# Reading a minibinder interface on a phosphopantetheinyl transferase

The target is a 4'-phosphopantetheinyl transferase domain-containing protein from Acidithiobacillus, and the sequence here may be just one domain of it. Its site consists mostly of β-strands carrying both hydrophobic and polar side chains, bordered by loops.

Target sequence: MPTLRPLQPMMLIGYDMQSLKEFKRKTALTRSLSVFTRQELNFCECRASAASSLAGIFCAKEAFIKAISSMHSTPAFMFTDIDVQHEPNGRPYLAIRSAISVFMSDQCLAADLSITHTADIAGAIVIVANKVMSNG

Starting minibinder, 63 residues: NYLIVVLDGKPFHVSPEEARKIINDVLKEIEKIIASLDDPKSKDEAKKAADAFLDAAERLLNQ

Predicted starting complex, target first:
């Protein structure tokens, strides 16, 4: 049974960069529901630069994986367990599912991110941090 | 030291102020990479992304 006491304050940082030229070459063959959720594909299909949007989402997933994988007890999970969603103002956020969602809840972890893409490159940074009770 | 920051699998035992510096240094590295693409709009977008990421980091640090 996991402890309910506050964990040692911790911040896990991951980031990823992807050339759009290389990404377009790769994902034209692997654009599937094994990597992207239907919601992500639908979101990107409605945008003028679908490939840039998908590259940004892919970078966000890779950044999250890099960040969370530094924890010893991280369960196995799939790319589609990481769902990159957008608020009405366009701000991205991570909707984490399945065993990795339960793990994050048990460890009192929260994640936030930033995504950017230009004409030539996409990138993302993810922070995963535990929620700790304030001591002052 | 206040927290453990893990970057590239390496743990750092740091204060929140030192954590902000680490985050800022990572963002500066990313900005350099994007700026090297010789695209003025890329510099502007990288700055906006860096500012948004810092805001997110501050929210997480203040939980």
């Amino acid at each position: 049974m996991p402890t309910l006491r506050p964990l040692q304050p911790m911040m896990l940082i991951g980031y990823d960069m992807q050339s759009l030229k290389e990404f377009k070459r790769k994902t034209a063959l692997t654009r599937s529901l094994s990597v992207f959720t239907r919601q992500e594909l639908n979101f990107c299909e409605c945008r003028a630069s679908a490939a840039s949007s998908l590259a940004g989402i892919f970078c966000a997933k890779e950044a999250f994986i890099k960040a969370i994988s530094s924890m010893h007890s991280t369960p196995a999970f799939m790319f589609t367990d990481i769902d990159v969603q957008h608020e009405p103002n366009g701000r991205p956020y991570l909707a984490i599912r399945s065993a990795i969602s339960v793990f994050m809840s048990d460890q009192c972890l929260a994640a936030d991110l930033s995504i950017t893409h230009t004409a030539d490159i996409a990138g993302a940074i993810v922070i995963v941090a535990n929620k700790v009770m304030s001591n002052g | 030291n206040y927290l453990i920051v893990v970057l590239d699998g390496k743990p750092f035992h740091v204060s929140p102020e030192e954590a902000r510096k680490i985050i800022n240094d990572v963002l500066k590295e990313i900005e350099k990479i994007i700026a090297s693409l010789d695209d003025p709009k890329s510099k502007d977008e990288a700055k906006k992304a860096a500012d948004a990421f810092l805001d997110a980091a501050e929210r997480l640090l203040n939980q």

All structures and outcomes here come from computation, not from laboratory measurement. Target residues are always identified as such, and all others belong to the binder.

At the start, the binder's first strand forms backbone hydrogen bonds with target Pro9, Met11 and Ile13. Its first helix covers target Tyr15, Met17 and Ile125, while its second crosses target Asp112, Ser114 and Ile127. Each variant is made from the best design so far and compared with it.

## The second helix and the paired strand

Would changing Ala49 to Tyr, Arg59 to Gln and Gln63 to Asp hurt binding?

Prediction: Yes, it is expected to hurt, and the starting design stays. Originally, the Ala49 backbone hydrogen-bonds to target Ser114, Arg59 forms a salt bridge with target Asp112, and Gln63 touches target Lys131. Crowding by tyrosine or loss of the positive charge could be responsible, but the variant cannot be placed reliably on the target, and no substitution can be singled out.

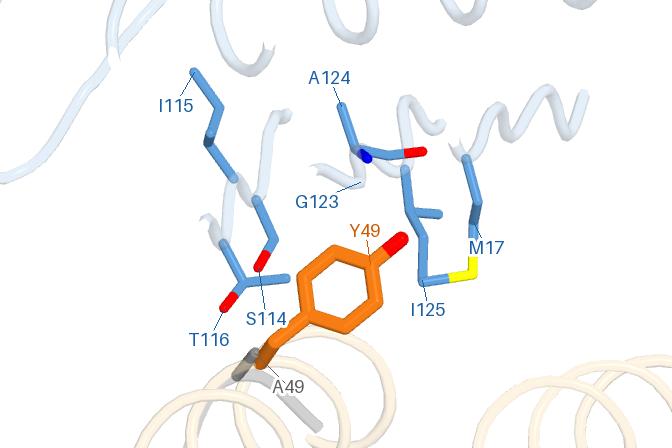
Ala49 to Tyr near target Ser114, Ile115 and Thr116, with the old side chain gray, the new one orange and target residues blue. Throughout, dashed lines are the polar contacts of just the one model drawn; a bond that most other predictions lack is treated as absent in the text.

In which direction does Leu3 to Phe shift affinity?

Prediction: Downward; affinity likely drops, so leucine stays. Leu3 rests against target Pro9 in the strand pairing. A rigid aromatic ring may fit poorly there, though no dependable model of this complex is available to show it.

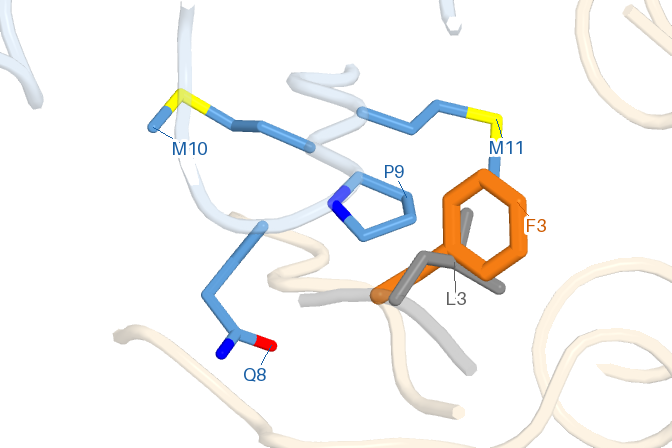
Leu3 to Phe beside target Gln8, Pro9, Met10 and Met11.

Is the Leu60 to Tyr variant a tighter or a looser binder?

Prediction: Tighter, and it becomes the best design so far. Near the end of the second helix, leucine contacts target Ala110, Asp112 and Ile127, whereas tyrosine lies against target Ala110 and Ala129. These small alanines plausibly leave room for a broad ring. Nearby, Gln63 gains a hydrogen bond to the backbone of target Val132.

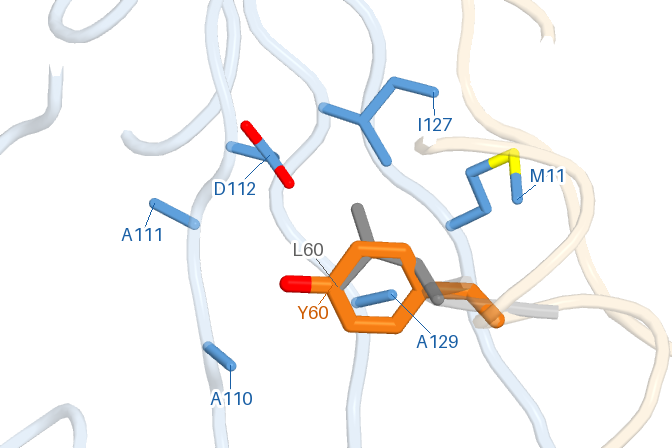
Leu60 to Tyr among target Ala110, Asp112, Ile127 and Ala129.

## The first helix, its loop and the strand edge

Should Leu27 to Ala be avoided?

Prediction: Not necessarily; it looks neutral, though it is not kept. Shortening this first-helix side chain removes its contact with target Ile125, while Ala57 picks up target Met11 and Gln63 bonds to the backbone of target Asn130. Those gains may offset the loss.

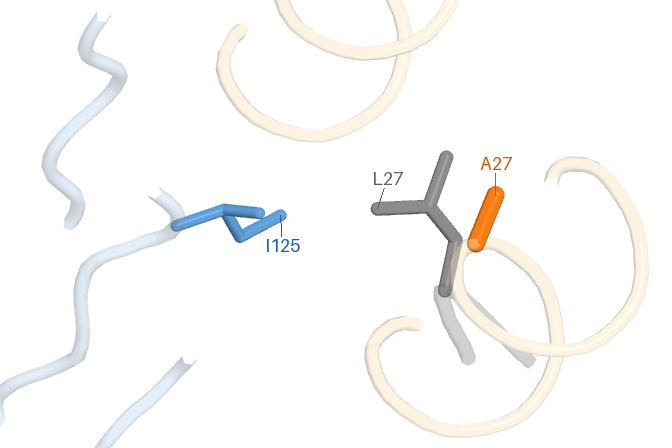
Leu27 to Ala opposite target Ile125.

Would Ile4 to Leu together with Leu37 to Ser weaken the binder's hold?

Prediction: No, it should help, and both are carried forward. Leu4 preserves the backbone bonds to target Pro9 and Met11, but leans on target Met10 instead of Gln8. In the loop between the helices, position 37 trades target Ile121 for Thr118, a reasonable neighbour for a small polar serine. Either substitution could supply the benefit.

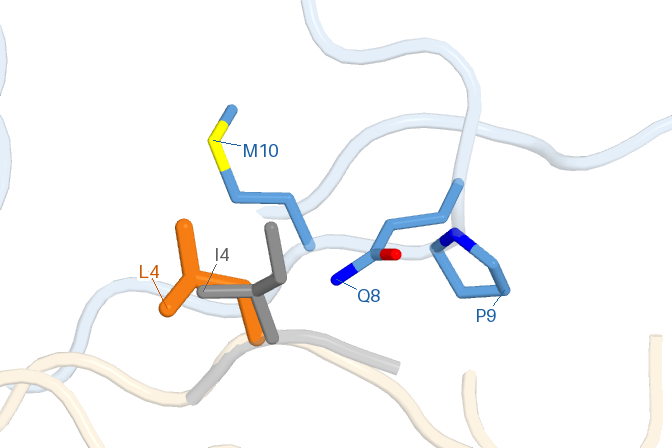
Ile4 to Leu alongside target Gln8, Pro9 and Met10.

Which way does affinity move on changing Leu4 to Phe?

Prediction: Neither way; it is likely unchanged, and Leu4 remains. Phenylalanine makes the same backbone bonds and also meets target Met10, suggesting that extra bulk is tolerated here but adds little.

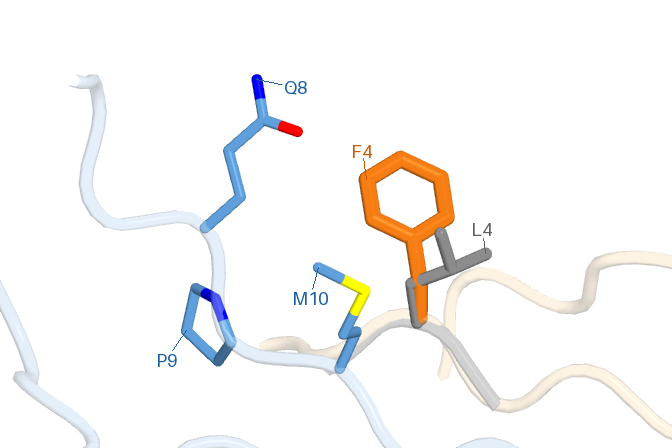
Leu4 to Phe alongside target Gln8, Pro9 and Met10.

## Charge and shape along the helices

Does Arg59 to Lys give a tighter or a looser binder than the best design so far?

Prediction: Tighter, and lysine is adopted. Both residues form a salt bridge with target Asp112, so the contacts do not explain the gain. Lysine's smaller charged group may simply fit this spot better.

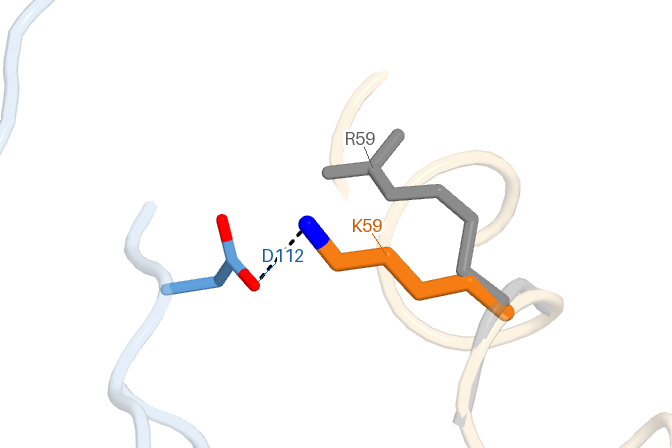
Arg59 to Lys facing target Asp112.

Is Val26 to Ile a substitution to avoid?

Prediction: Yes, modelled binding drops, and valine stays. Both side chains reach from the first helix to target Tyr15 and Ile125. However, Ile30 loses target Tyr15, Ile34 loses target Met17, and Ser37 loses a hydrogen bond to target Thr118. The added carbon may nudge the helix out of place.

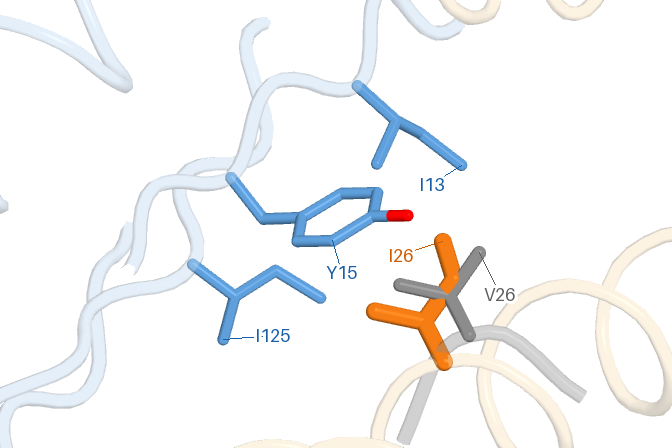
Val26 to Ile near target Ile13, Tyr15 and Ile125.

## The strands and neighbouring loops

Would Tyr2 to Leu plus His13 to Asn hurt how the binder sticks?

Prediction: No, there is likely no real effect, and the pair is set aside. Position 2 only grazes target Gln8 and Pro9 with either side chain. Asn13, on the second strand, turns a faint contact with target Gln8 into a hydrogen bond, which may be worth little where water can compete.

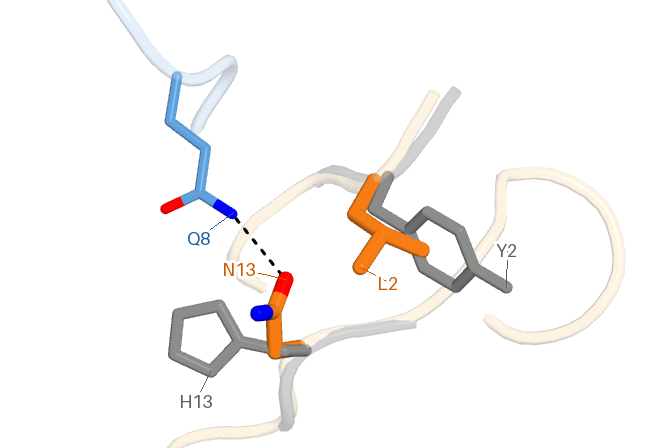
Tyr2 to Leu and His13 to Asn with target Gln8.

In which direction do Tyr2 to Leu, Val6 to Ile and Ser42 to Ala together shift affinity?

Prediction: Upward; affinity likely rises, and all three are kept. Ile6 retains valine's backbone bonds to target Met11 and Ile13, and may better fill the space by target Leu12 and Ser70. Position 2 stays peripheral, and position 42, in the second helix, still just brushes target Thr118. Asp39 gains a hydrogen bond to the backbone of target Ala119. The credit cannot be assigned to one substitution.

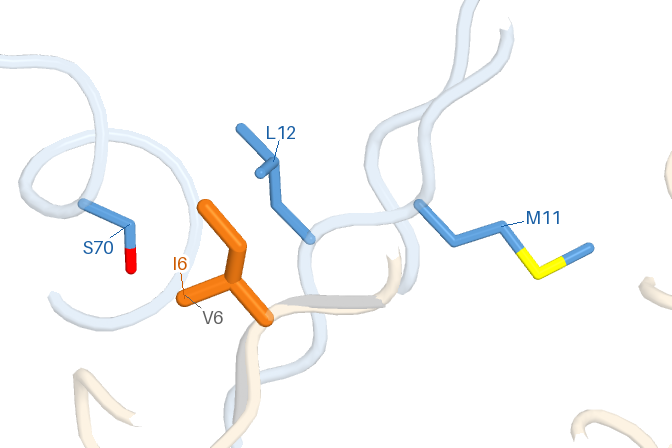
Val6 to Ile beside target Met11, Leu12 and Ser70.

## Where the helices cross the target's sheet

Is a variant with Val26 to Ile and Ala50 to Leu tighter or looser?

Prediction: Much looser, so neither is kept. Ile26 adds target Ile125 to its contact with target Tyr15. In the second helix, Leu50 reaches target Thr116, whereas alanine has no consistent partner. Yet Ile30 loses target Tyr15 and Ile34 loses target Met17, suggesting that the added bulk disturbs the existing fit.

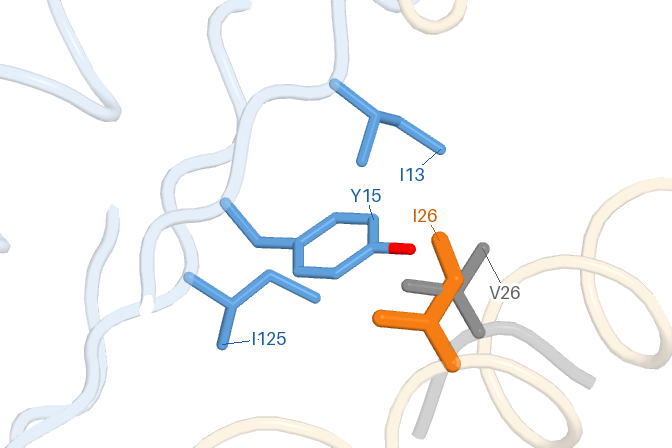
Val26 to Ile with target Ile13, Tyr15 and Ile125.

Should the combination of His13 to Asn, Ile34 to Val and Ala49 to Ser be avoided?

Prediction: Yes, computed binding falls, and the variant is dropped. Asn13 hardly reaches target Gln8, while Val34 keeps target Thr116 but loses target Met17. Ser49 hydrogen-bonds to target Ser114 and the backbone of target Ile115, but Ser37 gives up its bonds to target Thr118 and Asp120. The new bonds may not repay those losses.

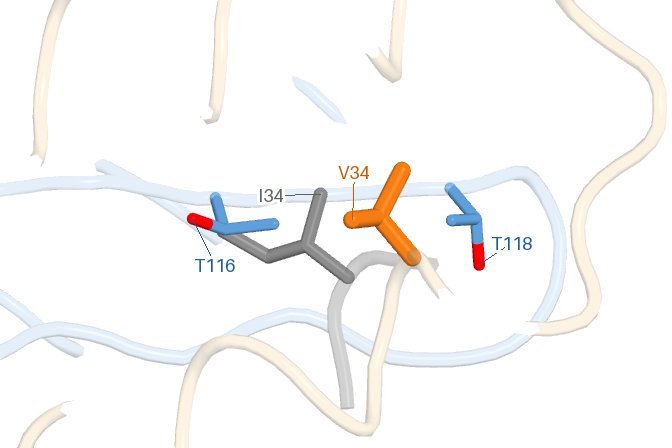
Ile34 to Val near target Thr116 and Thr118, with the old binder laid onto the new pose.

Would Val26 to Ile alone hurt the current design?

Prediction: Yes, it is expected to weaken binding, and valine again stays. Ile26 touches target Tyr15 and Ile125, and contacts appear elsewhere, including Ile23 with target Met11. These gains do not explain the decline, but the same result in two backgrounds suggests that valine is the better size.

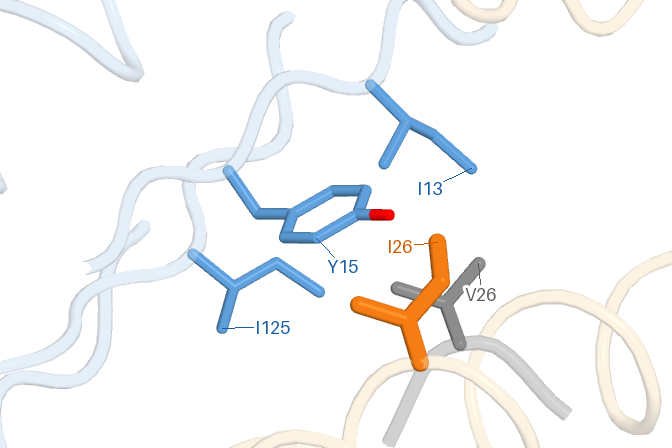
Val26 to Ile facing target Ile13, Tyr15 and Ile125.

Where does affinity go with Val26 to Ile, Ile34 to Val and Ala50 to Leu combined?

Prediction: Sharply downward, and none is retained. Ile26 again adds target Ile125, Val34 shifts from target Met17 and Thr116 to Thr118, and Leu50 only skims target Ser114 and Thr116. Ser37 loses its hydrogen bonds to the target. Trimming position 34 apparently cannot compensate for enlarging the other two.

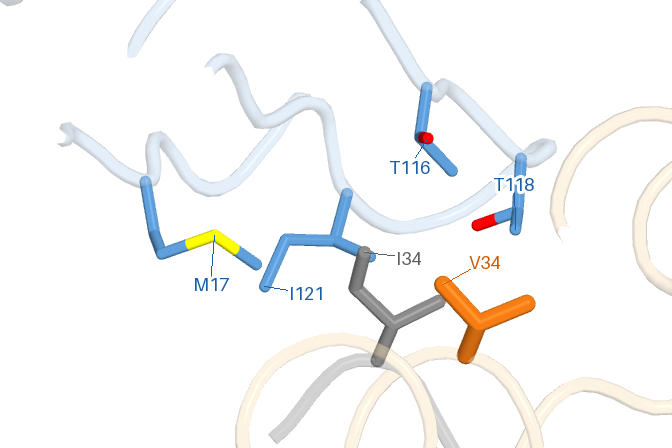
Ile34 to Val among target Met17, Thr116, Thr118 and Ile121.

Does Ile34 to Val by itself make the binder tighter or looser?

Prediction: Neither; expected affinity is about the same, and Ile34 remains. Its contacts with target Met17 and Thr116 fade to light touches with valine. This tolerance at the end of the first helix suggests that the preceding losses involving Val34 arise from its companions, or from the combinations.

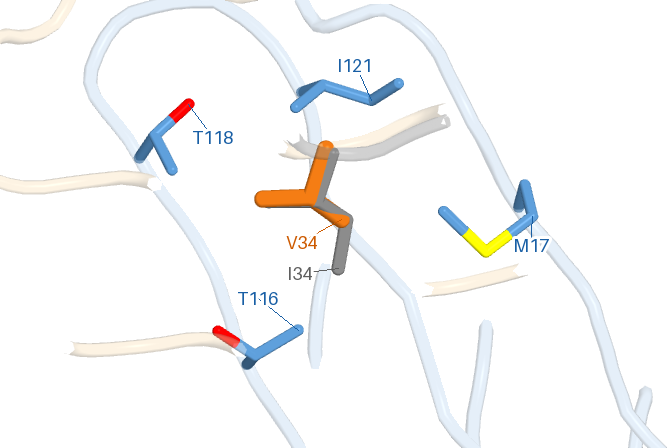
Ile34 to Val beside target Met17, Thr116, Thr118 and Ile121.

Should Ala50 to Leu on its own be avoided?

Prediction: Yes, modelled binding drops steeply, so alanine stays. Leucine makes only glancing contact with target Ser114 and Thr116, while Ser37 loses its bonds to target Thr118 and Asp120. A small residue here probably lets the helix settle properly, even without a lasting target contact of its own.

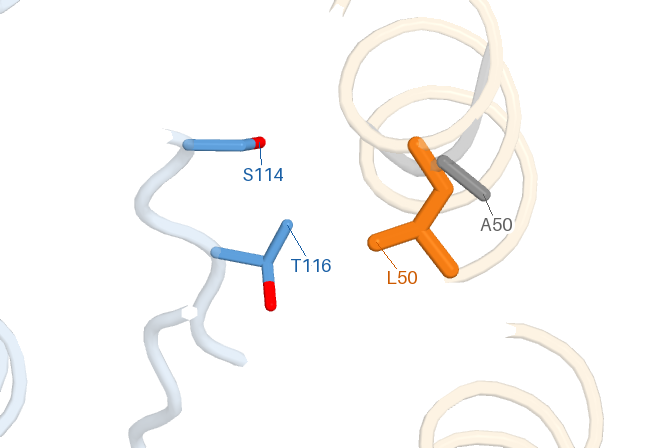
Ala50 to Leu opposite target Ser114 and Thr116.

Would Ile34 to Val paired with Ala56 to Ser hurt binding?

Prediction: Yes, it is predicted to hurt badly, and both are discarded. Val34 loses target Met17. Ser56 hydrogen-bonds to target Asp112, which alanine simply rests against, but Ser37 and Asp39 lose their hydrogen bonds to the target loop. Since Val34 alone is neutral, suspicion falls on Ser56 or the pairing; a hydroxyl may be costly to bury here.

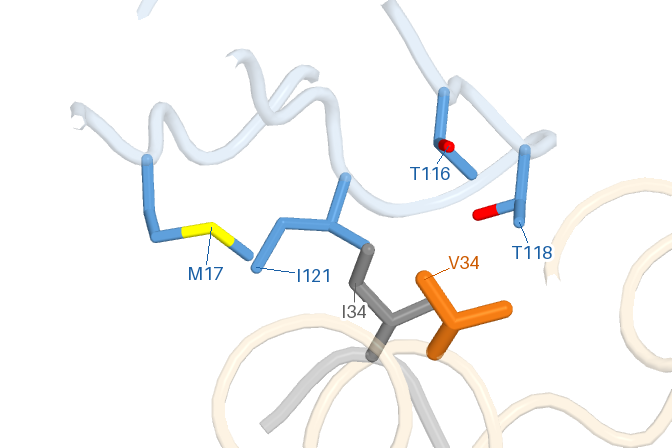
Ile34 to Val with target Met17, Thr116, Thr118 and Ile121.

## The margins of the site

Which way do Ile6 to Val and Ser37 to Val together move affinity?

Prediction: Downward by a large margin, so Ile6 and Ser37 stay. Val6 keeps the same strand contacts. Val37 touches target Asp120 but lacks the hydroxyl that bonds to target Thr118 and Asp120, and Asp39 loses its bond to target Ala119. The loop is the likelier cause, although the two substitutions are not separated.

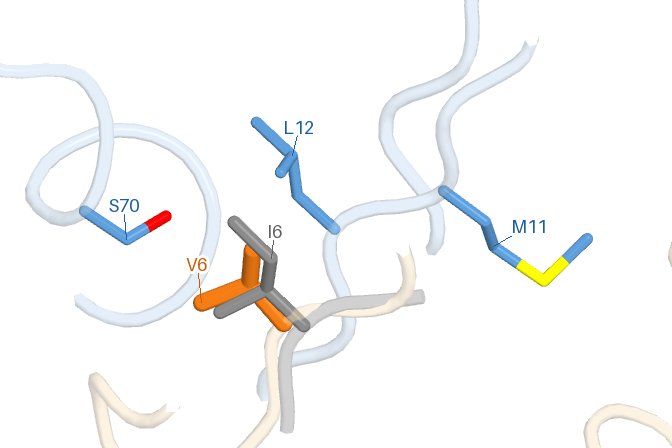
Ile6 to Val beside target Met11, Leu12 and Ser70.

Is the Glu45 to Asp variant tighter or looser than the best design so far?

Prediction: Neither; computed affinity is similar, and Glu45 is retained. Both acids sit in the second helix at the fringe of target Thr116, so shortening the side chain probably disturbs little.

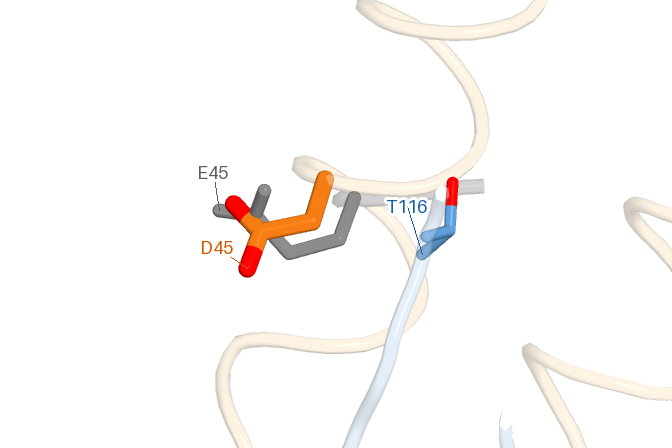
Glu45 to Asp near target Thr116.

## The whole interface

The overall best design carries Tyr2 to Leu, Ile4 to Leu, Val6 to Ile, Leu37 to Ser, Ser42 to Ala, Arg59 to Lys and Leu60 to Tyr. It is predicted to bind far better than the start, with a confidently modelled interface.

Final sequence: NLLLVILDGKPFHVSPEEARKIINDVLKEIEKIIASSDDPKAKDEAKKAADAFLDAAEKYLNQ

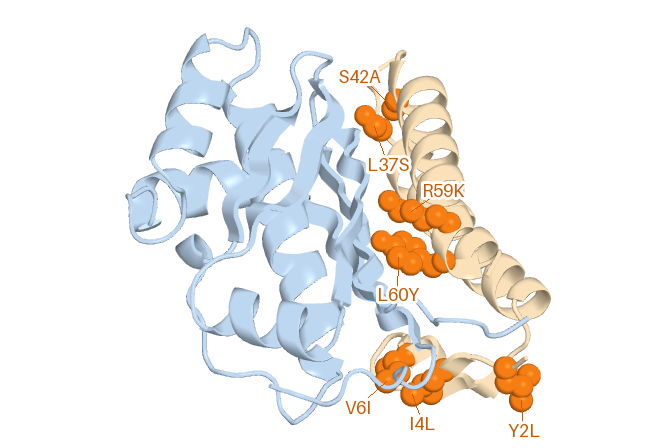
The final complex, with the target pale blue, the binder pale orange and side chains that differ from the start as orange spheres.

The predictions favor a strand that pairs with the backbone of target Pro9, Met11 and Ile13, carrying leucine at 3, leucine or phenylalanine at 4, and isoleucine at 6. Beside it, hydrophobic Val26, Ile30, Ile33 and Phe53 cover target Tyr15, Met17, Ile125 and Ile127, although only Val26 is tested by substitution. Positions 27 and 34 each tolerate a smaller side chain.

Around this core, they favor lysine at 59 for target Asp112, tyrosine at 60 over target Ala110 and Ala129, and a polar loop in which Ser37 bonds to target Thr118 and Asp120 and Asp39 to the backbone of target Ala119.

They disfavor extra bulk at 3, 26 and especially 50. On the less direct evidence of combined substitutions, they also favor keeping alanine at 49 and 56 and avoiding a hydrophobic side chain at 37.